User: What is the target?

Model: It is a NUDIX domain-containing protein from Vibrio, possibly just one domain of it.

User: Here are the sequences. Where does the minibinder sit?

Target: MIVTVDIIPFRLSGCADKGLEVLLIKRSNPERPYHGVWALPGGFVFDKDMTDEGGRPADENFEAARRRICREKIHTYPRHFSEAFVDGDPKRDPEDWSLNITHYALVDRNNKEQIDNAGVPECHLKWFPLQAILDGEETLAFDHQKMIEKAWQKLRASIEYVYTLASDEVTFFQNCLRG

Starting binder: NSEEERLRRISEILRNLIKAAKKILPKFDEEDRKEINRVIAESEEALKKNDLKIVFKALLRMLIVLARFFEYRKER

Folding the sequences together gives this model.
């Protein structure tokens, strides 16, 4: 069975008028589907069978796989990830049944500096206005448009939750005390 | 709502968020506390400016920083 991980990195732009942005990577392997198309940063979880085939070390566990993928693709490891979005639909990849695990992550200032210091050209790794992606201004690989839409709905709900908690100080205080 | 009333409303929410963030700071590790304290300081400066755009941007930043730690779940 194939296990894949995708990361949806969000940040709030430093520019007052730009709002939220999402980080995308241009697929660069001409032997893989969607070469030259913008996609979520992602990759395979390597088990023993994959290391025997390609000489790459097996990932010790899921967090190690996610860390490797983040460091290889976006050159940083976010400190916090959303709850996982799990999709095991066999129709997602017509060649193999795979389990996809996706997180959104909010990029902090240190993460942004690490990304910038990697020096990857914007033609390969680029922040897009989230609204432009939601409006379909770029054609994305696979089902990544739908994954971003779902992640945004979850993030928006969390933002609204915090806003509501701040408007009702008693409830917010109680939630802050929860273990 | 007039722009003045909107500014007053979002400033009140931002002040509540600052207060809540300060109360929960001990629950975070050192690196998260540094980031949250920075956003608190920026929010306090924004409130002094008393400008709708500046305060609104600070509000969004505080909401997003806190949303990293408080995910909505229907049944919680």
């Amino acid at each position: 069975m194939i296990v894949t991980v995708d990361i949806i990195p969000f940040r709030l732009s430093g520019c007052a008028d730009k709002g939220l942005e999402v980080l995308l990577i241009k697929r660069s392997n001409p032997e893989r589907p969607y070469h030259g198309v913008w996609a979520l940063p992602g990759g395979f979880v390597f088990d023993k069978d994959m290391t025997d085939e390609g000489g790459r070390p097996a990932d010790e566990n899921f967090e190690a796989a996610r860390r490797r993928i983040c460091r290889e693709k976006i050159h940083t490891y976010p400190r916090h990830f959303s709850e996982a979005f799990v999709d095991g639909d066999p129709k997602r990849d017509p060649e193999d049944w795979s389990l996809n695990i996706t997180h959104y992550a909010l990029v902090d200032r240190n993460n942004k500096e690490q990304i910038d210091n990697a020096g990857v050209p914007e033609c390969h790794l680029k922040w897009f206005p989230l609204q432009a992606i939601l409006d379909g201004e770029e054609t994305l690989a696979f089902d990544h448009q739908k994954m971003i839409e779902k992640a945004w709905q979850k993030l928006r709900a969390s933002i609204e939750y915090v806003y509501t908690l701040a408007s009702d100080e008693v409830t917010f205080f109680q939630n802050c005390l929860r273990g | 709502n007039s722009e003045e009333e909107r500014l007053r409303r979002i400033s009140e929410i931002l002040r509540n968020l600052i207060k809540a963030a300060k109360k929960i700071l001990p629950k975070f590790d050192e690196e998260d506390r540094k980031e949250i304290n920075r956003v608190i300081a920026e929010s306090e400066e924004a409130l002094k400016k008393n400008d709708l755009k500046i305060v609104f941007k600070a509000l969004l930043r505080m909401l997003i920083v806190l949303a990293r730690f408080f995910e909505y779940r229907k049944e919680r």

Model: Its third helix lies against a hydrophobic patch formed by target Leu12, Leu106, Ile159 and Val162. Its first helix meets target Tyr163 and Ala166, and its second reaches a polar rim around target Arg79, His80 and Arg109. All structures and binding outcomes here are computed, and none has been measured.

User: Each round alters the reference, meaning the best binder so far. First come Pro26 to Gly and Ile64 to Leu. Pro26 has no steady contact, while Ile64 rests on target Leu12, Leu20, Leu106 and Ile159. Tighter or looser?

Model: Tighter, by prediction, so both substitutions enter the reference. Leu64 trades target Leu106 for Leu155, and Gly26 makes no lasting contact. Leucine's shape may suit the patch better, though the glycine could also contribute.

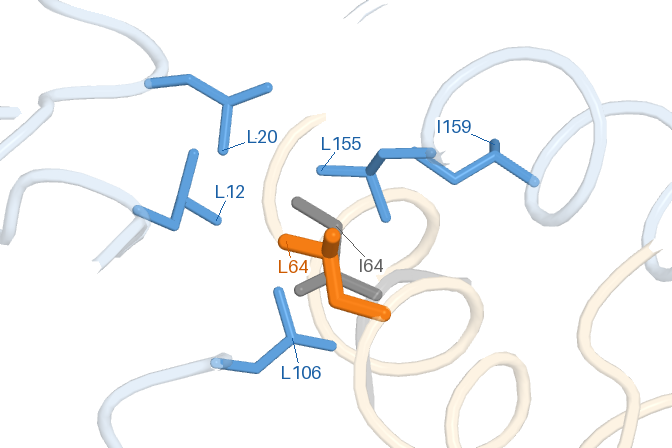
Ile64 to Leu among target Leu12, Leu20, Leu106, Leu155 and Ile159, with the old side chain gray, the new orange and the target blue. In every panel, a dashed line is a polar contact in that particular model; the text follows the consensus of the predictions, so the two can differ.

User: What is your verdict on Ile13 to Asp, Ala20 to Trp, Leu63 to Val and Glu71 to Met? The originals touch, respectively, target Tyr163; Phe172; Ile159, Val162 and Tyr163; and Ser82 and Glu83.

Model: Unfavourable; predicted binding goes down. The binder shifts, with Asp13 hydrogen-bonding to target Tyr163, Trp20 meeting Leu165, and Met71 lying on Phe81, Ser82, Tyr104 and Leu106. Val63 no longer reaches target Tyr163, so thinner packing there may be part of the cost.

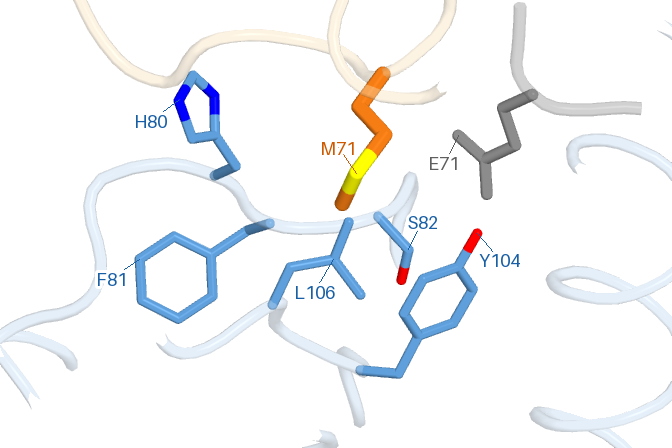
Glu71 to Met near target Phe81, Ser82, Tyr104 and Leu106, with the old binder overlaid on the new pose.

User: Asp32 forms a salt bridge with target Arg79 and a hydrogen bond with His80. Phe70 sits on target Tyr161, Val162, Phe172 and Cys176. Is Asp32 to Asn with Phe70 to Gly a downgrade?

Model: Yes, a large predicted downgrade, and the pose moves. Asn32 keeps only a hydrogen bond to target Arg79, and Gly70 loses the ring's contacts. Losing either the charge pair or the hydrophobic bulk could be responsible.

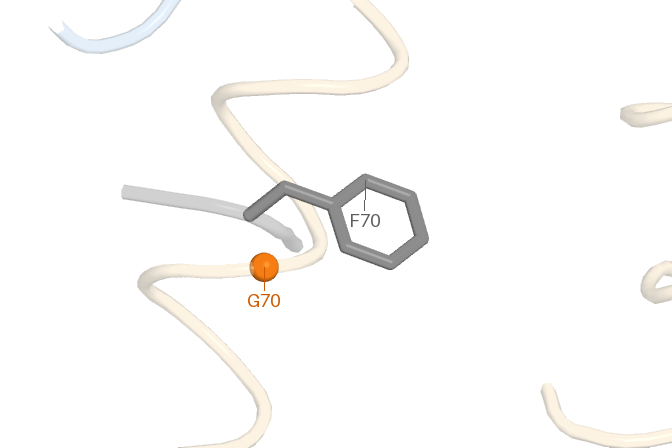
Phe70 to Gly, with the old binder overlaid and no target residue near enough to draw.

User: Would Ala20 to Pro, Glu31 to Lys, Arg61 to Glu and Ala67 to Ser help or hurt? In order, the originals touch target Phe172, Arg79, Leu12 and Ser158, and Arg61 is also near Arg109.

Model: Hurt, in the model. Glu61 gains a salt bridge to target Arg109 but leaves Leu12, while Ser67 stays on Ser158. Pro20 loses contact and may distort its helix, and Lys31 only grazes the like-charged target Arg79. These costs seem to outweigh the new bridge.

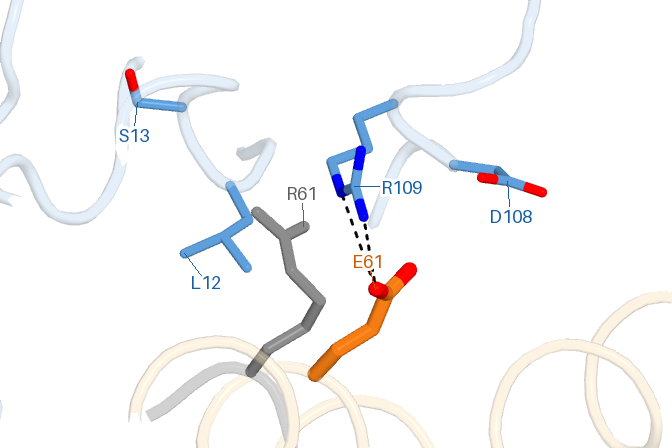
Arg61 to Glu beside target Leu12 and Arg109.

User: Glu35 and Glu42 both pair with target Arg109. Are Glu35 to Tyr and Glu42 to Phe bad news?

Model: Yes, binding is expected to suffer. Tyr35 leans on target Asp108, and Phe42 finds no steady partner. Removing both acids may leave target Arg109 poorly compensated.

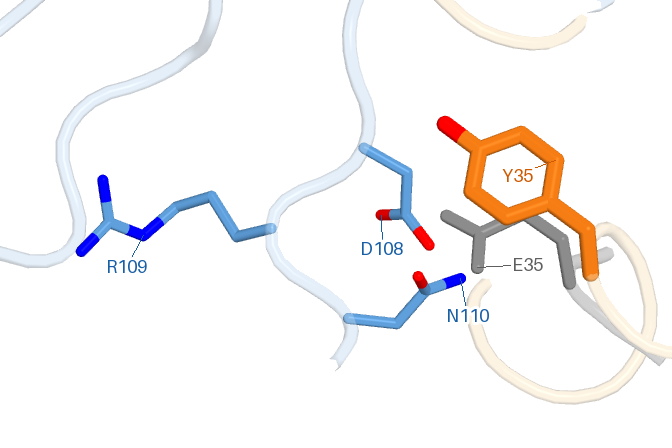
Glu35 to Tyr near target Asp108 and Arg109.

User: Tighter or looser after Ala20 to Lys and Phe70 to Leu? Both originals touch target Phe172, and Phe70 also covers Tyr161, Val162 and Cys176.

Model: Neither, really, by prediction, so the reference stays. Lys20 meets target Leu165, and Leu70 keeps only Tyr161. Either the ring is dispensable or something offsets its loss, perhaps a new salt bridge from binder Arg68 to target Asp108.

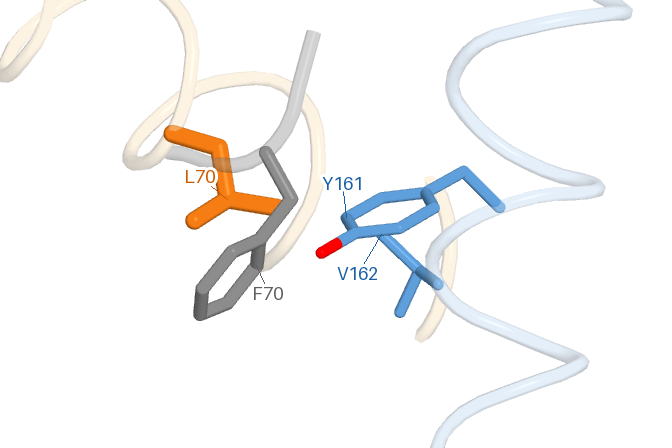
Phe70 to Leu beside target Tyr161 and Val162, with the old binder overlaid.

User: What is your verdict on Glu35 to Asp and Val39 to Ile? Glu35 pairs with target Arg109, which Val39 just brushes.

Model: Neutral; predicted binding is flat. Asp35 loses the bridge and sits near the like-charged target Asp108, while Ile39 has no steady contact. This bridge therefore looks expendable, and probably cannot alone explain the drop with the aromatic pair.

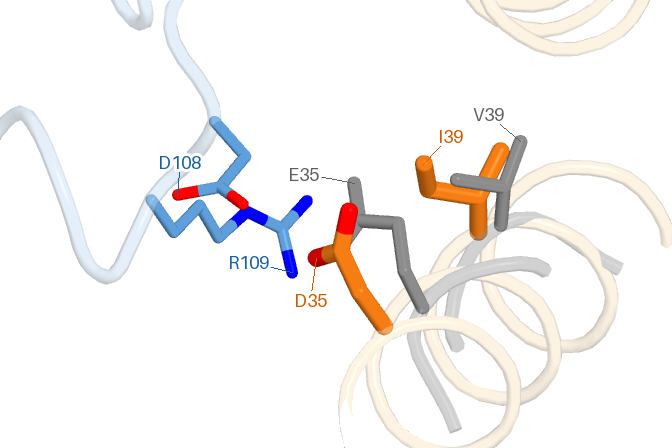
Glu35 to Asp and Val39 to Ile near target Asp108 and Arg109.

User: Is combining Glu35 to Arg, Leu64 to Lys, Leu66 to Pro and Arg76 to Lys a downgrade? Glu35 pairs with target Arg109, Leu64 fills the hydrophobic patch, Leu66 grazes Val162, and Arg76 is free.

Model: Yes, a severe predicted downgrade, with no reliable placement from which to read contacts. A charge in the hydrophobic patch and a proline within the third helix are both plausible causes.

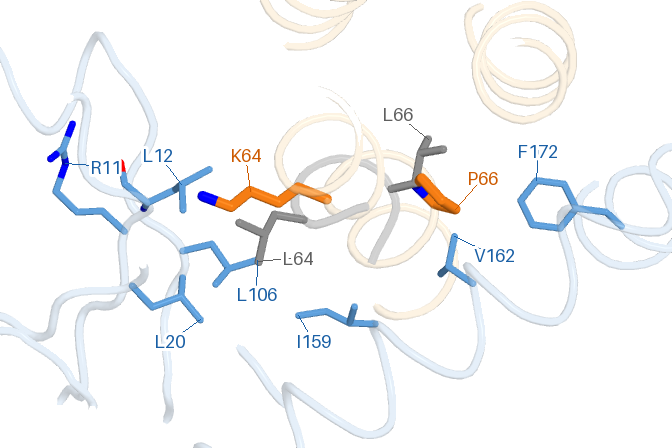
Leu64 to Lys and Leu66 to Pro, overlaid on the earlier pose near target Leu12, Leu20, Ile159 and Val162.

User: Would Gly26 to Asp with Phe70 to Leu help or hurt? Gly26 has no steady partner, and Phe70 covers target Tyr161, Val162, Phe172 and Cys176.

Model: Hurt, according to the prediction. Asp26 stays off the target, and Leu70 only skims Tyr161 and Val162. Leu70 is tolerated alongside Lys20, so the cost may lie with Asp26 or the combination; the contacts don't settle it.

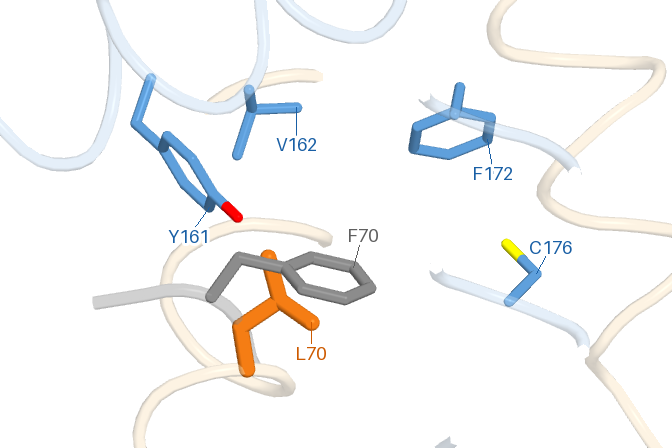
Phe70 to Leu near target Tyr161, Val162, Phe172 and Cys176.

User: Is Arg68 to Val with Phe70 to Leu bad news? Arg68 lies on target His80 and Leu106, and Phe70 has the same partners as before.

Model: No, it is neutral news in the model, and neither is kept. Val68 holds both contacts, suggesting that this position needs packing more than charge. Leu70 has no lasting contact, so the ring again seems replaceable in some settings.

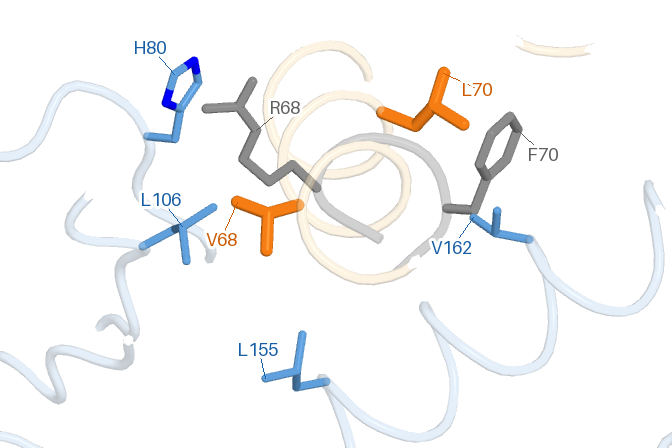
Arg68 to Val and Phe70 to Leu near target His80, Leu106 and Val162, with the old binder overlaid.

User: Leu59 grazes target Tyr163, and Arg73 grazes Glu83. Tighter or looser after Leu59 to Pro and Arg73 to Gln?

Model: Predicted to be much looser. Neither new residue holds a contact, and the binder shifts. Since the originals touch so little, the likelier cause is proline disturbing the third helix.

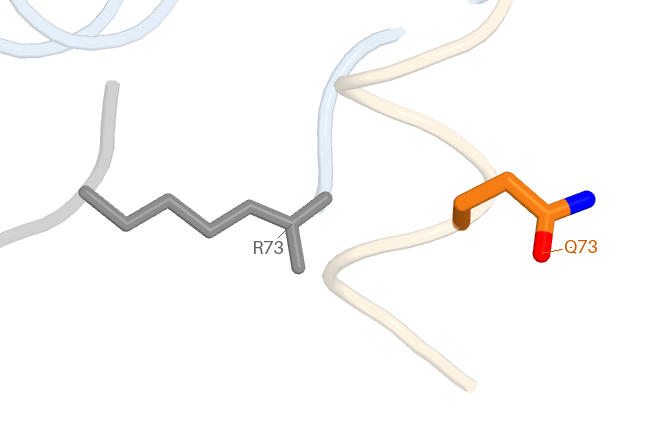
Arg73 to Gln, with the old binder overlaid and no target residue within drawing range.

User: What is your verdict on Lys57 to His and Leu60 to Met? Both originals touch target Leu12, and Lys57 hydrogen-bonds to the backbone of Ser13, Cys15 and Lys18.

Model: Favourable; predicted binding goes up, and both join the reference. His57 rests on target Leu12 and Ala16, retaining only the Ser13 hydrogen bond, while Met60 brushes Leu12 and Ile159. The ring may fit this loop well, but the contacts don't clearly explain the gain.

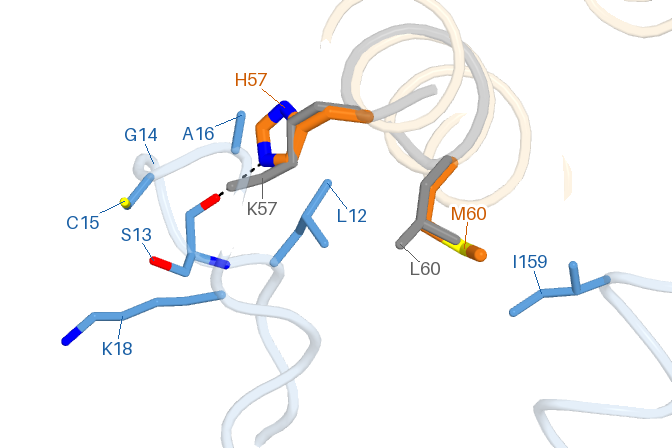
Lys57 to His and Leu60 to Met near target Leu12, Ser13, Ala16 and Ile159.

User: Are Ala20 to Lys, Arg68 to Val, Phe69 to Leu and Arg73 to Leu a downgrade together? Ala20 now touches target Phe172 and Phe173, Arg68 His80 and Leu106, and Phe69 His80. Arg73 has no steady partner.

Model: No, a predicted upgrade, and all are carried forward. In a shifted pose, Lys20 lies against target Leu165 and hydrogen-bonds to its backbone. Val68 and Leu69 keep their predecessors' partners, and Leu73 stays free. Smaller side chains may let the helix settle better, as binder Ala67 now reaches target Ile159. Lys20 and Val68 each appear earlier in neutral rounds with Leu70, so no single substitution earns the credit.

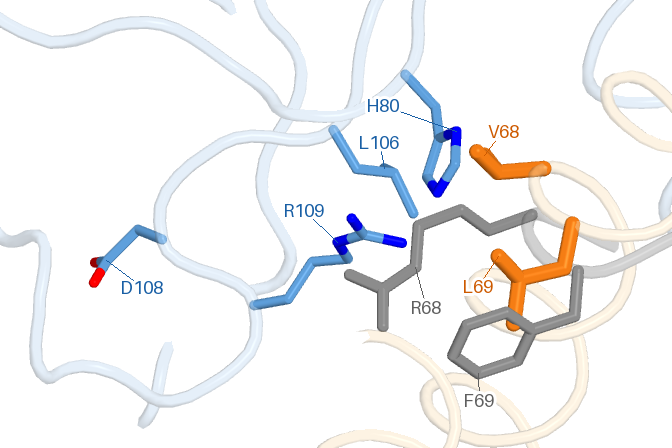
Arg68 to Val and Phe69 to Leu beside target His80 and Leu106.

User: Would Arg9 to Lys and Arg33 to Gln help or hurt? Arg9 skims target Glu169, and Arg33 has no lasting contact.

Model: Neither, really, in the prediction, so the reference stands. Lys9 gains a salt bridge to target Glu169 and touches Phe172, while Gln33 stays free. Water may compete with such a peripheral bridge, leaving little gain.

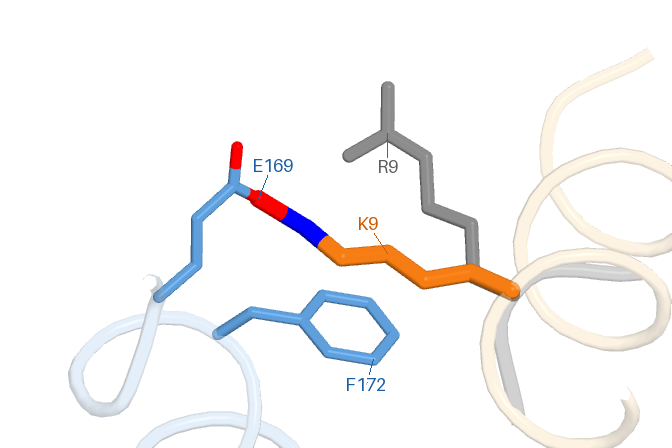
Arg9 to Lys beside target Glu169 and Phe172.

User: Val65 brushes target Leu106, and Ala67 sits against Ser158 and Ile159. Are Val65 to Ile and Ala67 to Arg bad news?

Model: Yes, modelled binding suffers. Ile65 loses contact, while Arg67 keeps alanine's partners and hydrogen-bonds to target Tyr104. Its bulk may pry the helix away, since binder Leu64, Val68 and Leu69 lose target Leu20, Leu106 and His80, respectively.

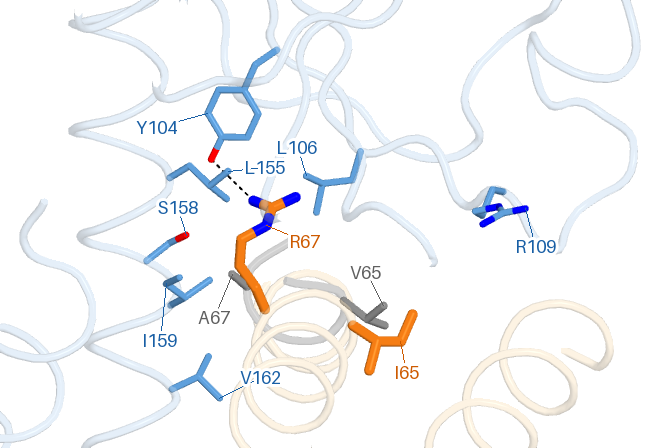
Val65 to Ile and Ala67 to Arg near target Tyr104, Leu106, Ser158 and Ile159.

User: Tighter or looser after Lys27 to Gln and Glu75 to Gln? Lys27 now has no steady contact, and Glu75 grazes target Phe81.

Model: Neither; predicted binding holds level, and the reference is unchanged. Gln27 stays free, and Gln75 only skims target Phe81, Ser82 and Glu83. Both positions seem too marginal to matter much.

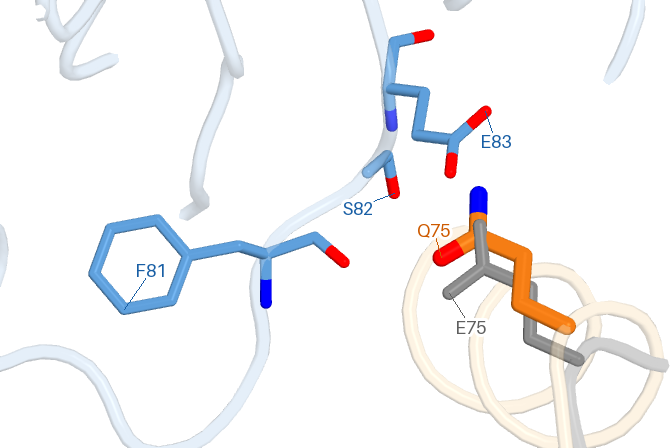
Glu75 to Gln near target Phe81, Ser82 and Glu83.

User: What is your verdict on Glu31 to Arg, Asp32 to Tyr, Leu66 to Val and Glu71 to Asp? Glu31 touches target Arg79, Asp32 bonds to Arg79 and His80, Leu66 rests on Val162, and Glu71 hydrogen-bonds to Ser158.

Model: Strongly unfavourable; predicted binding falls a long way. Arg31 only grazes target Arg79, and Tyr32 merely rests on His80. Val66 keeps target Val162, while Asp71 switches to Tyr104. Replacing both acids beside target Arg79, one with a positive charge, is the likeliest cause, though it is not isolated.

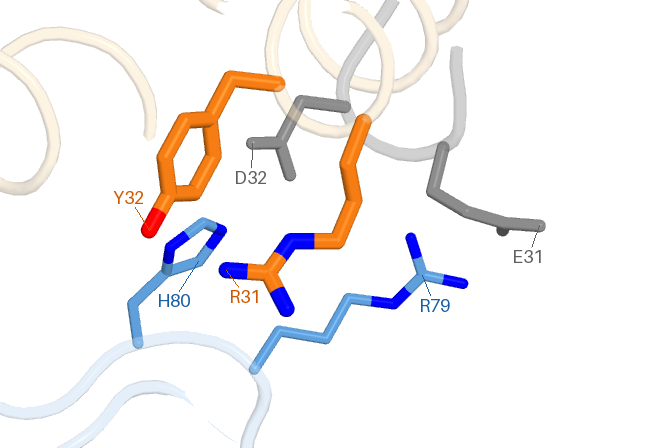
Glu31 to Arg and Asp32 to Tyr beside target Arg79 and His80.

User: Which design comes out best?

Model: The one carrying Lys20, Gly26, His57, Met60, Leu64, Val68, Leu69 and Leu73. It is predicted to bind far better than the start, with a confidently modelled interface.

Final binder: NSEEERLRRISEILRNLIKKAKKILGKFDEEDRKEINRVIAESEEALKKNDLKIVFHALMRMLLVLAVLFEYLKER

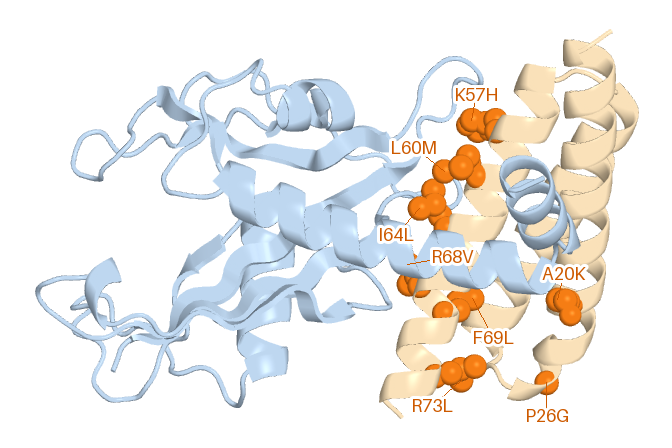
The final complex, with the target pale blue, the binder pale orange and side chains that differ from the start as orange spheres.

User: What does this target want from a binder?

Model: The predictions favour an unbroken third helix with a hydrophobic face. Binder Leu63 and Leu64 cover the patch around target Leu12, Ile159 and Val162, with His57 and Met60 also on Leu12. Small Ala67 fits against target Ser158 and Ile159, while aliphatic residues at binder positions 68 and 69 suffice beside His80. Binder Phe70 is retained, although leucine is sometimes tolerated.

On the first helix, the favoured design rests Ile13 on target Tyr163, Leu17 on Ala166 and Lys20 on Leu165. On the second, the predictions favour acids at binder positions 31 and 32, facing target Arg79; both rounds that replace Asp32 fare far worse.

They argue against prolines within helices, a charge at binder position 64, bulk at 67, and removing the acids at 35 and 42 together. Because substitutions come in groups, these preferences remain inferences.